# Reading the interface between a minibinder and a receiver domain

The binder covers a surface made of a long helix, a neighbouring strand and the loop that joins them, where charged side chains lie among hydrophobic ones. This surface belongs to the target, a bacterial cyclic-phosphate processing Receiver domain-containing protein. The binder is a helical miniprotein of 94 residues.

Target sequence: MKVFLDDTRATPEGWERVYRVSEAIELLRTGAVELISLDYHLGDAEQGTGLDVLLWIEQAVRDSDFCPPVIRVHSDHRRGRAQMLEKLDVIQHSVHKSRNQ

Starting binder: MSEKELIDEVSDLMTNVLVYMTYSNYSVEEGSLIIRELIKLQESDDEDKKFLKKFKKLLKKYMKESEILKVVKENFSDEEKKVVKEFLKVVFSN

Backbone model:
């Protein structure tokens, strides 16, 4: 399953669209997500950002044997993209450490 | 679509290609170095033209065109593949 977290852009062909952080996390919990693409800004009314999905993934890898999907980011916000990349670096180290156990 | 929007889309796409490569093709240490360079690039206040010039330098420093094309062929859509191929002609040819 390919998941697209975005509130405005057109959904790529063959992808599942979600609008909210909580919806993305629910799909990730199923273990069926192979690829996820995260927007940073999801609107201001109801929730945080795509970074919140990455924070959940980091915690899941740390606390369990959660196997994260391939993670993409898509944003026109450079600082938000940088924050997401920093978290991807942390997740990569956590996955490497878990696999070496 | 404005020129700025086009540059941003190419930059997003190439960032995702590079991130994927750090998961699959590099040691954790090498991947982290590349990701940290991408972070510095994203945090700069450079205008689009200067940003793109720095992005091209980063690609040339750490990557081979053949490695990028293999990843894109295997893991990205046909439309994304076309965009990457056109961009790489600018980066790796004169």
């Amino acid at each position: 399953m390919k998941v697209f977290l975005d509130d405005t852009r057109a959904t790529p062909e063959g992808w599942e669209r979600v609008y909210r952080v909580s919806e993305a996390i629910e799909l990730l919990r199923t273990g069926a997500v192979e690829l996820i693409s995260l927007d940073y800004h999801l609107g201001d009314a109801e929730q945080g950002t795509g970074l919140d999905v990455l924070l959940w993934i980091e915690q899941a890898v740390r606390d369990s044997d959660f196997c994260p999907p391939v993670i993409r980011v898509h944003s026109d916000h450079r600082r938000g993209r940088a924050q997401m990349l920093e978290k991807l670096d942390v997740i990569q180290h956590s996955v490497h450490k878990s696999r070496n156990q | 679509m404005s020129e700025k929007e086009l540059i941003d889309e190419v930059s997003d796409l190439m960032t995702n290609v590079l991130v994927y490569m750090t998961y699959s093709n590099y040691s954790v240490e090498e991947g982290s170095l590349i990701i940290r360079e991408l972070i510095k690039l994203q945090e700069s206040d450079d205008e689009d033209k200067k940003f793109l010039k720095k992005f091209k330098k980063l690609l040339k420093k750490y990557m081979k065109e053949s490695e990028i094309l293999k990843v894109v062929k295997e893991n990205f859509s046909d439309e994304e593949k076309k965009v990457v191929k056109e961009f790489l002609k600018v980066v790796f040819s004169n």

All structures and binding effects described here are computed, not measured in a laboratory. Each variant makes one change to the working design, which is the best binder so far and is at first the starting sequence.

## Along the target helix

What does Y23F do in the binder's first helix?

Prediction: Predicted affinity is much higher, and Y23F enters the working design. Binder Y23 rests against target Q92 alone. F23 keeps that contact, reaches target L88, I91 and V95, and makes a backbone hydrogen bond to target R99. Removing the hydroxyl probably lets the ring settle into a hydrophobic patch where a polar group is costly to bury.

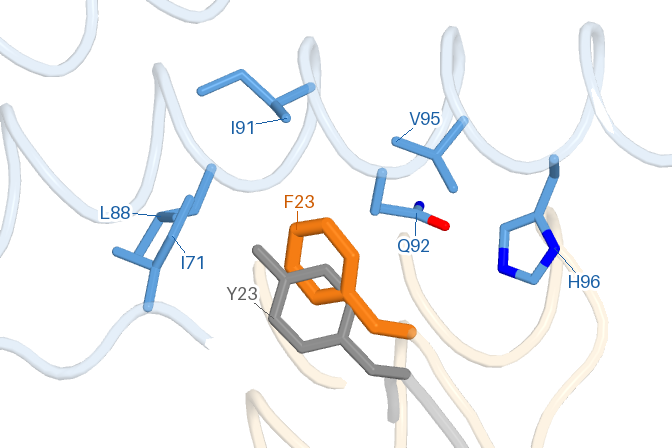
Y23F beside target L88, I91, Q92 and V95, with the old side chain gray, the new one orange and target residues blue. In every panel, a dashed line is a polar contact in that particular model; some don't hold up in repeat predictions, and the text doesn't count them.

How does V28I fare in the binder's second helix?

Prediction: This variant is a poorer predicted binder, so V28 stays. Isoleucine still meets target H93 and H96, but touches target Q92 without valine's backbone hydrogen bond. Binder F23 also loses target L88, V95 and R99. New polar contacts from binder T22 and R36 apparently do not make up for the altered fit.

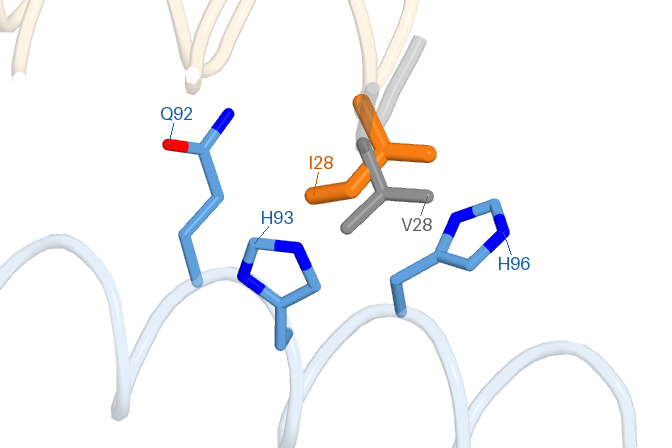
V28I with target Q92, H93 and H96.

## The target loop and the helix's far end

What follows from D8N in the first helix?

Prediction: The modelled interaction gets stronger, and D8N is carried forward. Binder D8 has no steady partner, whereas N8 hydrogen-bonds to target D76, R81 and the backbone of S75. Binder D12 also regains a contact with target H74. The likely advantage is that an amide can donate hydrogen bonds and brings no negative charge toward target D76.

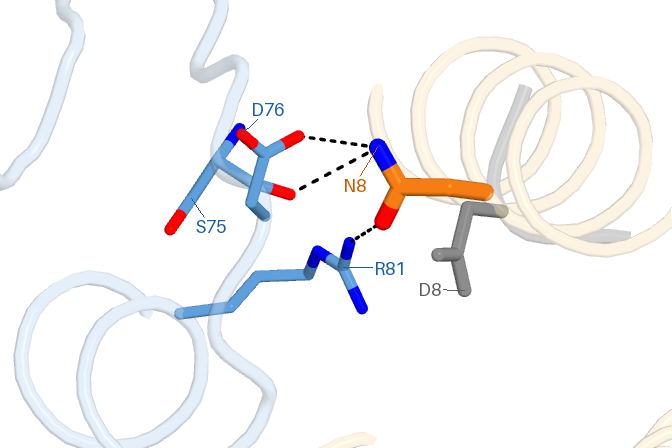
D8N with target S75, D76 and R81.

With N8 in place, what does V28I do?

Prediction: Predicted affinity is again lower, and valine remains. Binder F23 keeps its contacts this time, but position 28 still loses its backbone hydrogen bond to target Q92. That shared loss suggests that the extra carbon disturbs the local fit in both settings.

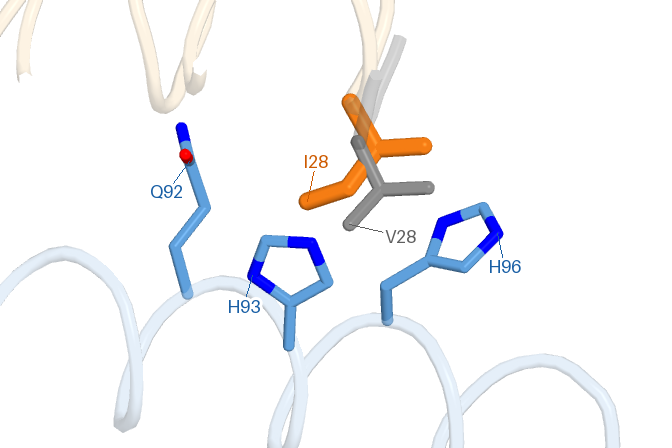
V28I in the N8 design, beside target Q92, H93 and H96.

## Glutamates around the rim

How does the first helix take E9Q?

Prediction: Predicted affinity is about the same, and the change is not kept. Neither side chain holds a steady contact with the target. Unlike its neighbour at binder position 8, this acid finds no partner on becoming an amide.

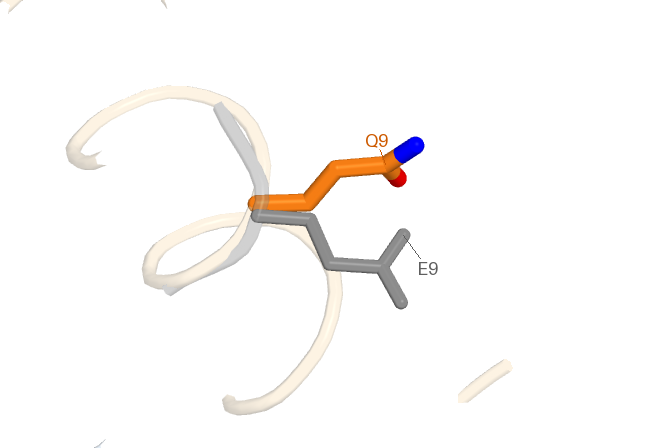
E9Q, with no target residue near enough to be drawn.

What happens when E29D shortens an acid in the second helix?

Prediction: The modelled interaction gets weaker, so E29 stays. Neither residue steadily touches the target, and the contacts do not explain the result. Aspartate generally suits helices less well than glutamate, which may contribute.

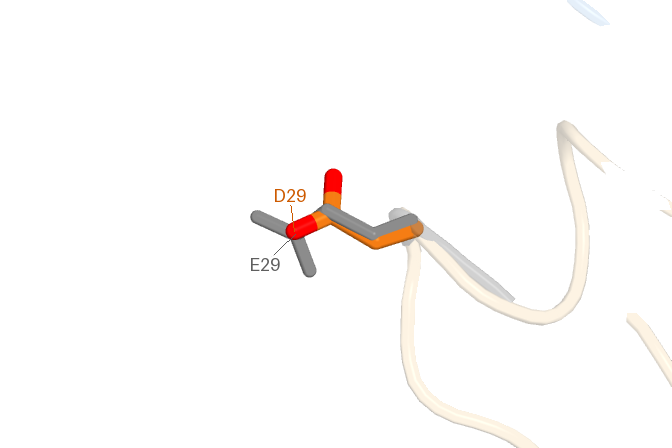
E29D, with no target residue within drawing range.

What comes of E43L, further along that helix?

Prediction: The result is a poorer predicted binder, and it is set aside. Binder E43 lies near the like charge of target E86. Leucine removes that pairing and leans on target R79 and A82. The contacts look more comfortable, so they leave this outcome unexplained.

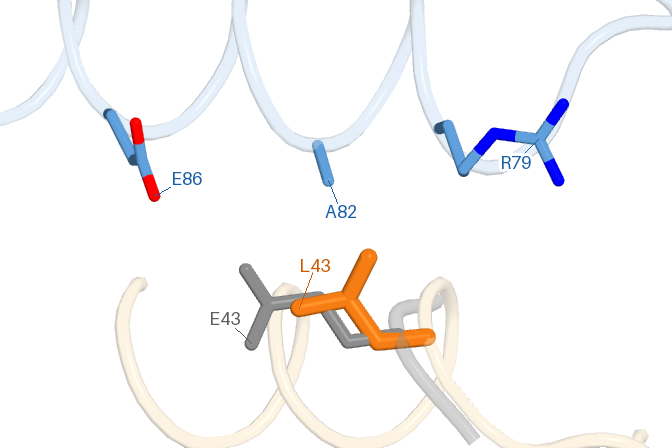
E43L with target R79, A82 and E86.

## Charged sites on the target helix and strand

What is the effect of S32D in the second helix?

Prediction: Predicted affinity is much lower, and S32 is retained. Serine hydrogen-bonds to target D89. Aspartate touches target H93 but replaces that bond with a negative charge beside D89, making repulsion the likely cause. Binder F23 also loses target L88, and binder V28 loses its backbone bond to target Q92.

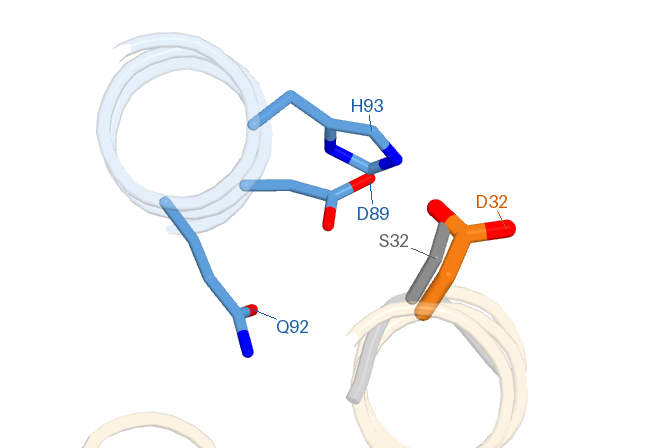
S32D with target D89, Q92 and H93.

How does E80M play out in the binder's fifth helix?

Prediction: The modelled interaction gets far weaker, so E80 stays. Glutamate forms a salt bridge with R72 on the target strand, while methionine finds no steady partner. Binder V19 and F23 also lose hydrophobic contacts on the target helix, suggesting that the bridge may help position the whole binder.

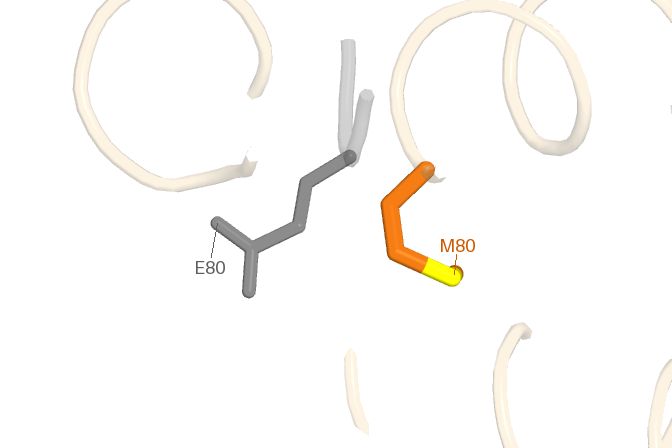
E80M, with the old binder overlaid on the new pose and no target residue near enough to be drawn.

Back in the second helix, what does S32T do?

Prediction: Predicted affinity is lower, and serine remains. Threonine preserves the hydrogen bond to target D89 and adds others to target Q92 and H93, so the contacts alone do not account for the loss. Its side chain branches next to the backbone, which may be awkward in this helix.

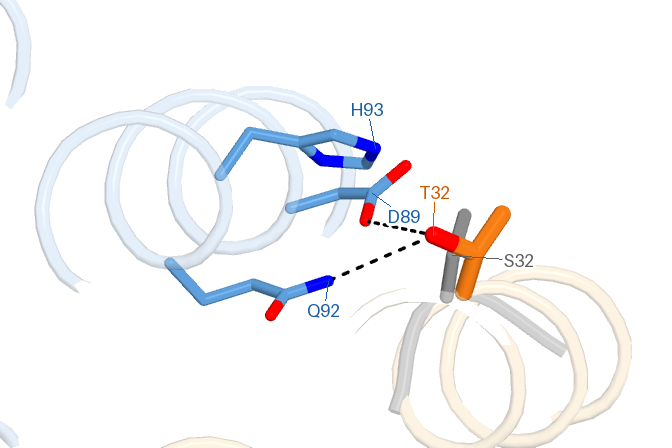
S32T beside target D89, Q92 and H93.

## The binder's first helix and the loop after its second

What happens if F23Y restores the starting residue?

Prediction: This is a far poorer predicted binder, and F23 stays. Tyrosine keeps only target Q92, giving up target L88 and I91 and the backbone bond to R99. The reversal supports the inference that this patch disfavors the hydroxyl, with or without binder N8.

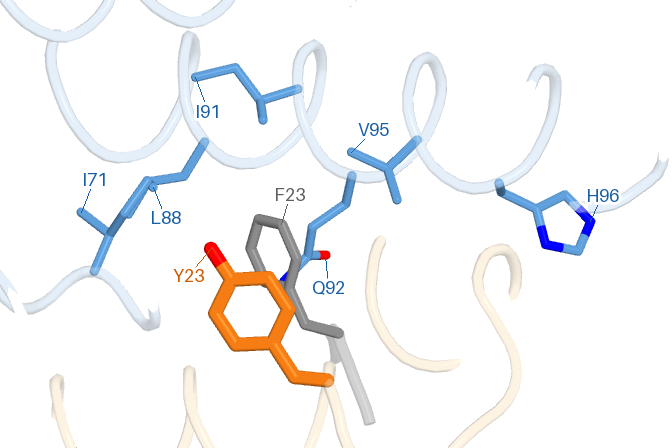
F23Y with target L88, I91, Q92 and V95.

What does a nearby ring, introduced by M21F, do?

Prediction: The modelled interaction is essentially unchanged in strength, and M21 remains. Neither residue engages the target steadily. Contacts shift elsewhere, with binder L38 gaining target L85 and binder V19 losing target L88, among others, but to no clear net effect.

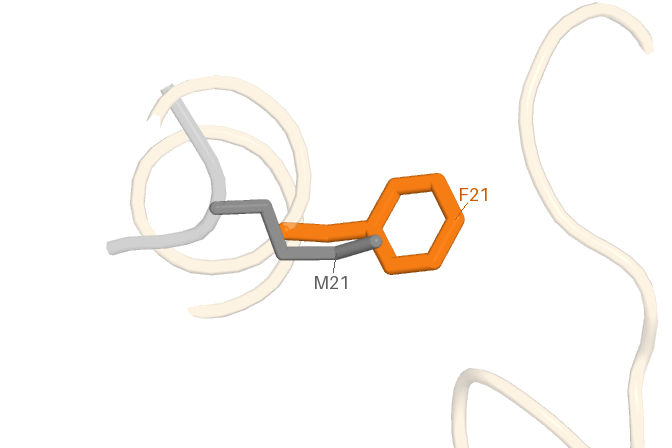
M21F, with no target residue close enough to appear.

How does E47S fare in the loop after the second helix?

Prediction: Predicted affinity holds about level, and the working design keeps E47. Both residues only graze target R78, so the glutamate's charge probably contributes little here.

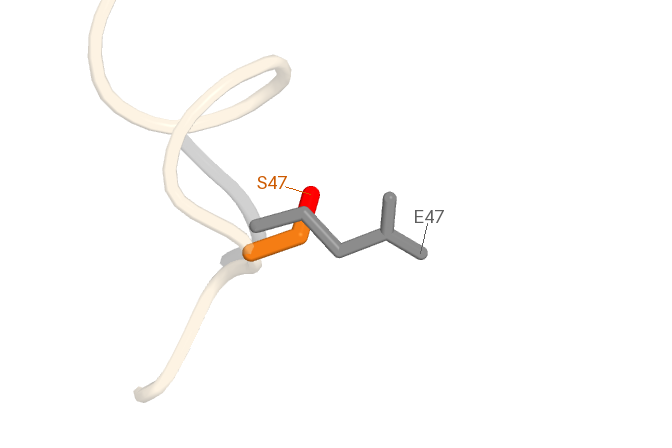
E47S, with no target residue within drawing range.

What follows from N16Y in the middle of the first helix?

Prediction: Predicted affinity is much lower, and the change is dropped. Binder N16 lies against target R72 and hydrogen-bonds to the backbone of target V73. Tyrosine keeps the R72 contact but loses the bond, while binder N8, Y20 and F23 lose target R81, V70 and I91, respectively. The ring is probably too bulky for a site where a short amide reaches the strand's backbone.

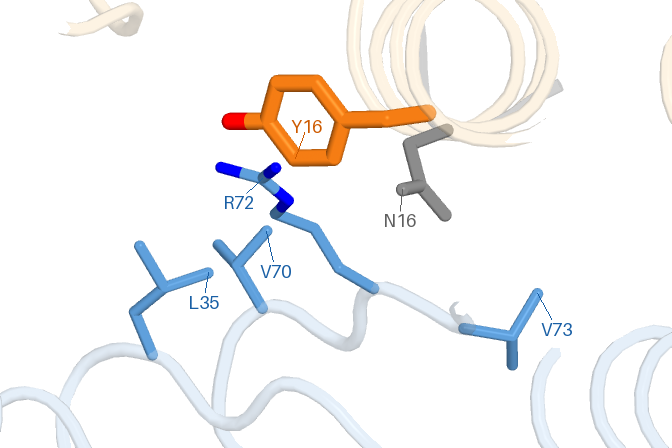
N16Y with target L35, V70, R72 and V73.

## The binder's fourth and second helices

What is the effect of E67D in the fourth helix?

Prediction: The variant is neither a better nor a poorer predicted binder, so E67 stays. Neither acid has a steady target partner. The same substitution is costly at binder position 29, so positions without contacts need not behave alike.

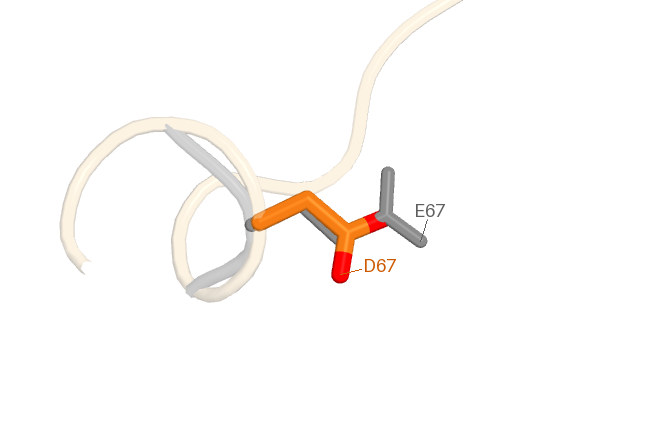
E67D, with no target residue near enough to be drawn.

How does the second helix take S32H?

Prediction: Predicted affinity is about the same, and S32 is retained. Histidine keeps the hydrogen bond to target D89 and also rests against that residue. Since this larger side chain is tolerated, charge and branching are likelier than size to explain the aspartate and threonine results.

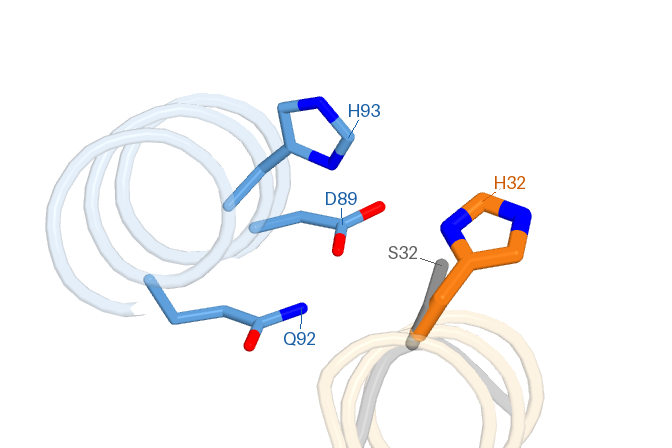
S32H with target D89, Q92 and H93.

## The target strand and the start of its helix

What comes of Y20T in the first helix?

Prediction: The modelled interaction gets much weaker, so Y20 remains. Tyrosine lies against V70 on the target strand, which the shorter threonine scarcely reaches. The lost hydrophobic cover probably outweighs a new salt bridge between binder R36 and target D89.

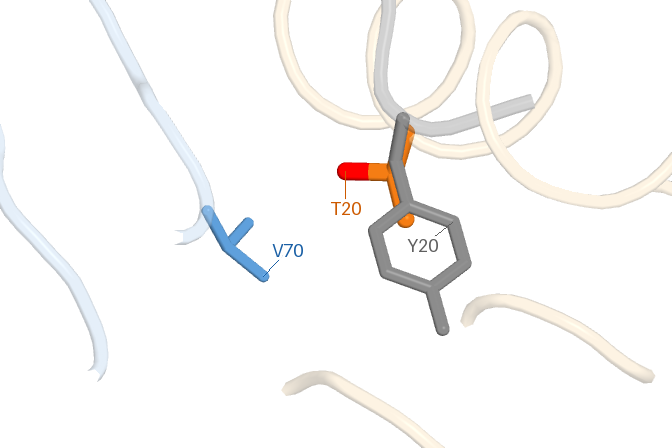
Y20T with target V70.

What does E80L do in the fifth helix?

Prediction: It gives a far poorer predicted binder and is not kept. Like methionine, leucine loses the salt bridge to target R72 and makes no steady contact of its own. The two variants differ in their losses elsewhere, which points to the missing charge pair as the common cause.

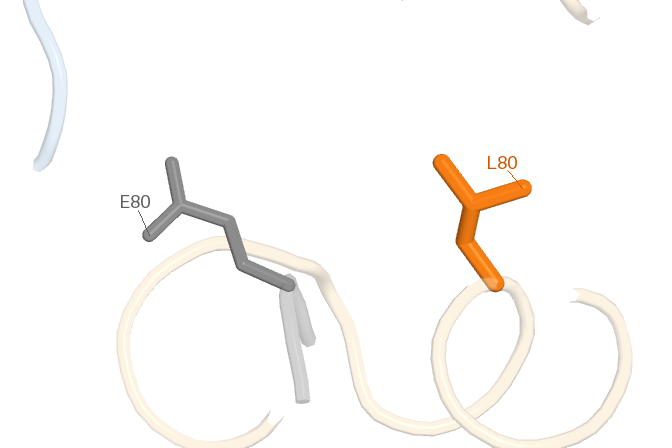
E80L, with the old binder overlaid on the new pose and no target residue close enough to appear.

How does Q42F fare in the second helix?

Prediction: Predicted affinity is little changed, and Q42 stays. Glutamine touches target R78, R81 and A82 and hydrogen-bonds to R81. Phenylalanine gives up that bond and A82 but reaches target L85, while binder S11 gains a hydrogen bond to target R81. These exchanges may roughly cancel.

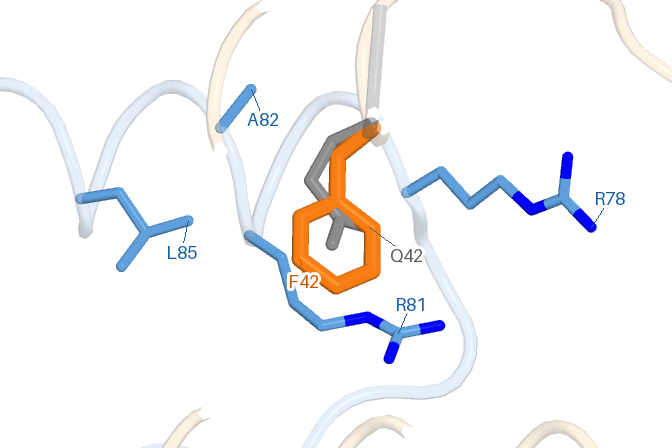
Q42F with target R78, R81, A82 and L85.

## The whole interface

The best design overall carries Y23F and D8N. Its predicted affinity is much higher than that of the starting binder, and its interface is modelled with confidence.

Final binder: MSEKELINEVSDLMTNVLVYMTFSNYSVEEGSLIIRELIKLQESDDEDKKFLKKFKKLLKKYMKESEILKVVKENFSDEEKKVVKEFLKVVFSN

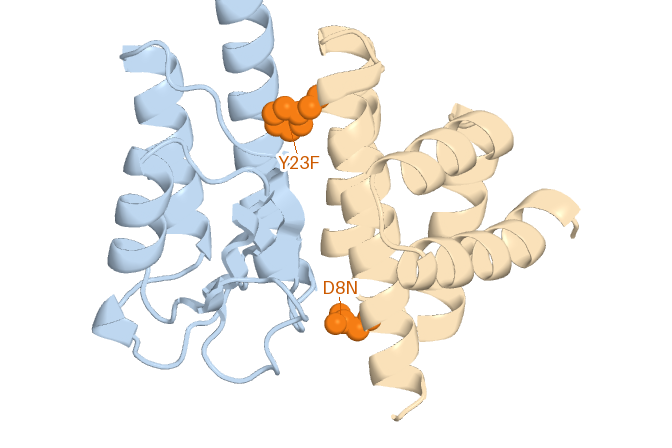
The final complex, with the target pale blue, the binder pale orange and the changed side chains N8 and F23 as orange spheres.

Along the target helix, the predictions favor a nonpolar ring at binder position 23, against target L88 and I91, and valine over isoleucine at position 28. Binder T15, V19, I35 and I39 also line this helix, though no variant tests them. Opposite target D89, binder position 32 does best with a hydrogen-bond donor such as serine or histidine.

At the target loop, they favor a neutral amide at binder position 8. Along the strand, they favor a short amide at binder position 16 for the backbone of target V73, a large side chain such as tyrosine at 20 to cover target V70, and an acid at 80 to pair with target R72.

Binder positions 9, 21, 42, 47 and 67 tolerate the changes tried, without predicted gain. The predictions argue against a ring hydroxyl at 23, an acid or threonine at 32, a bulky ring at 16, a short side chain at 20 and a hydrophobic one at 80. For less clear reasons, they also disfavor aspartate at 29 and leucine at 43.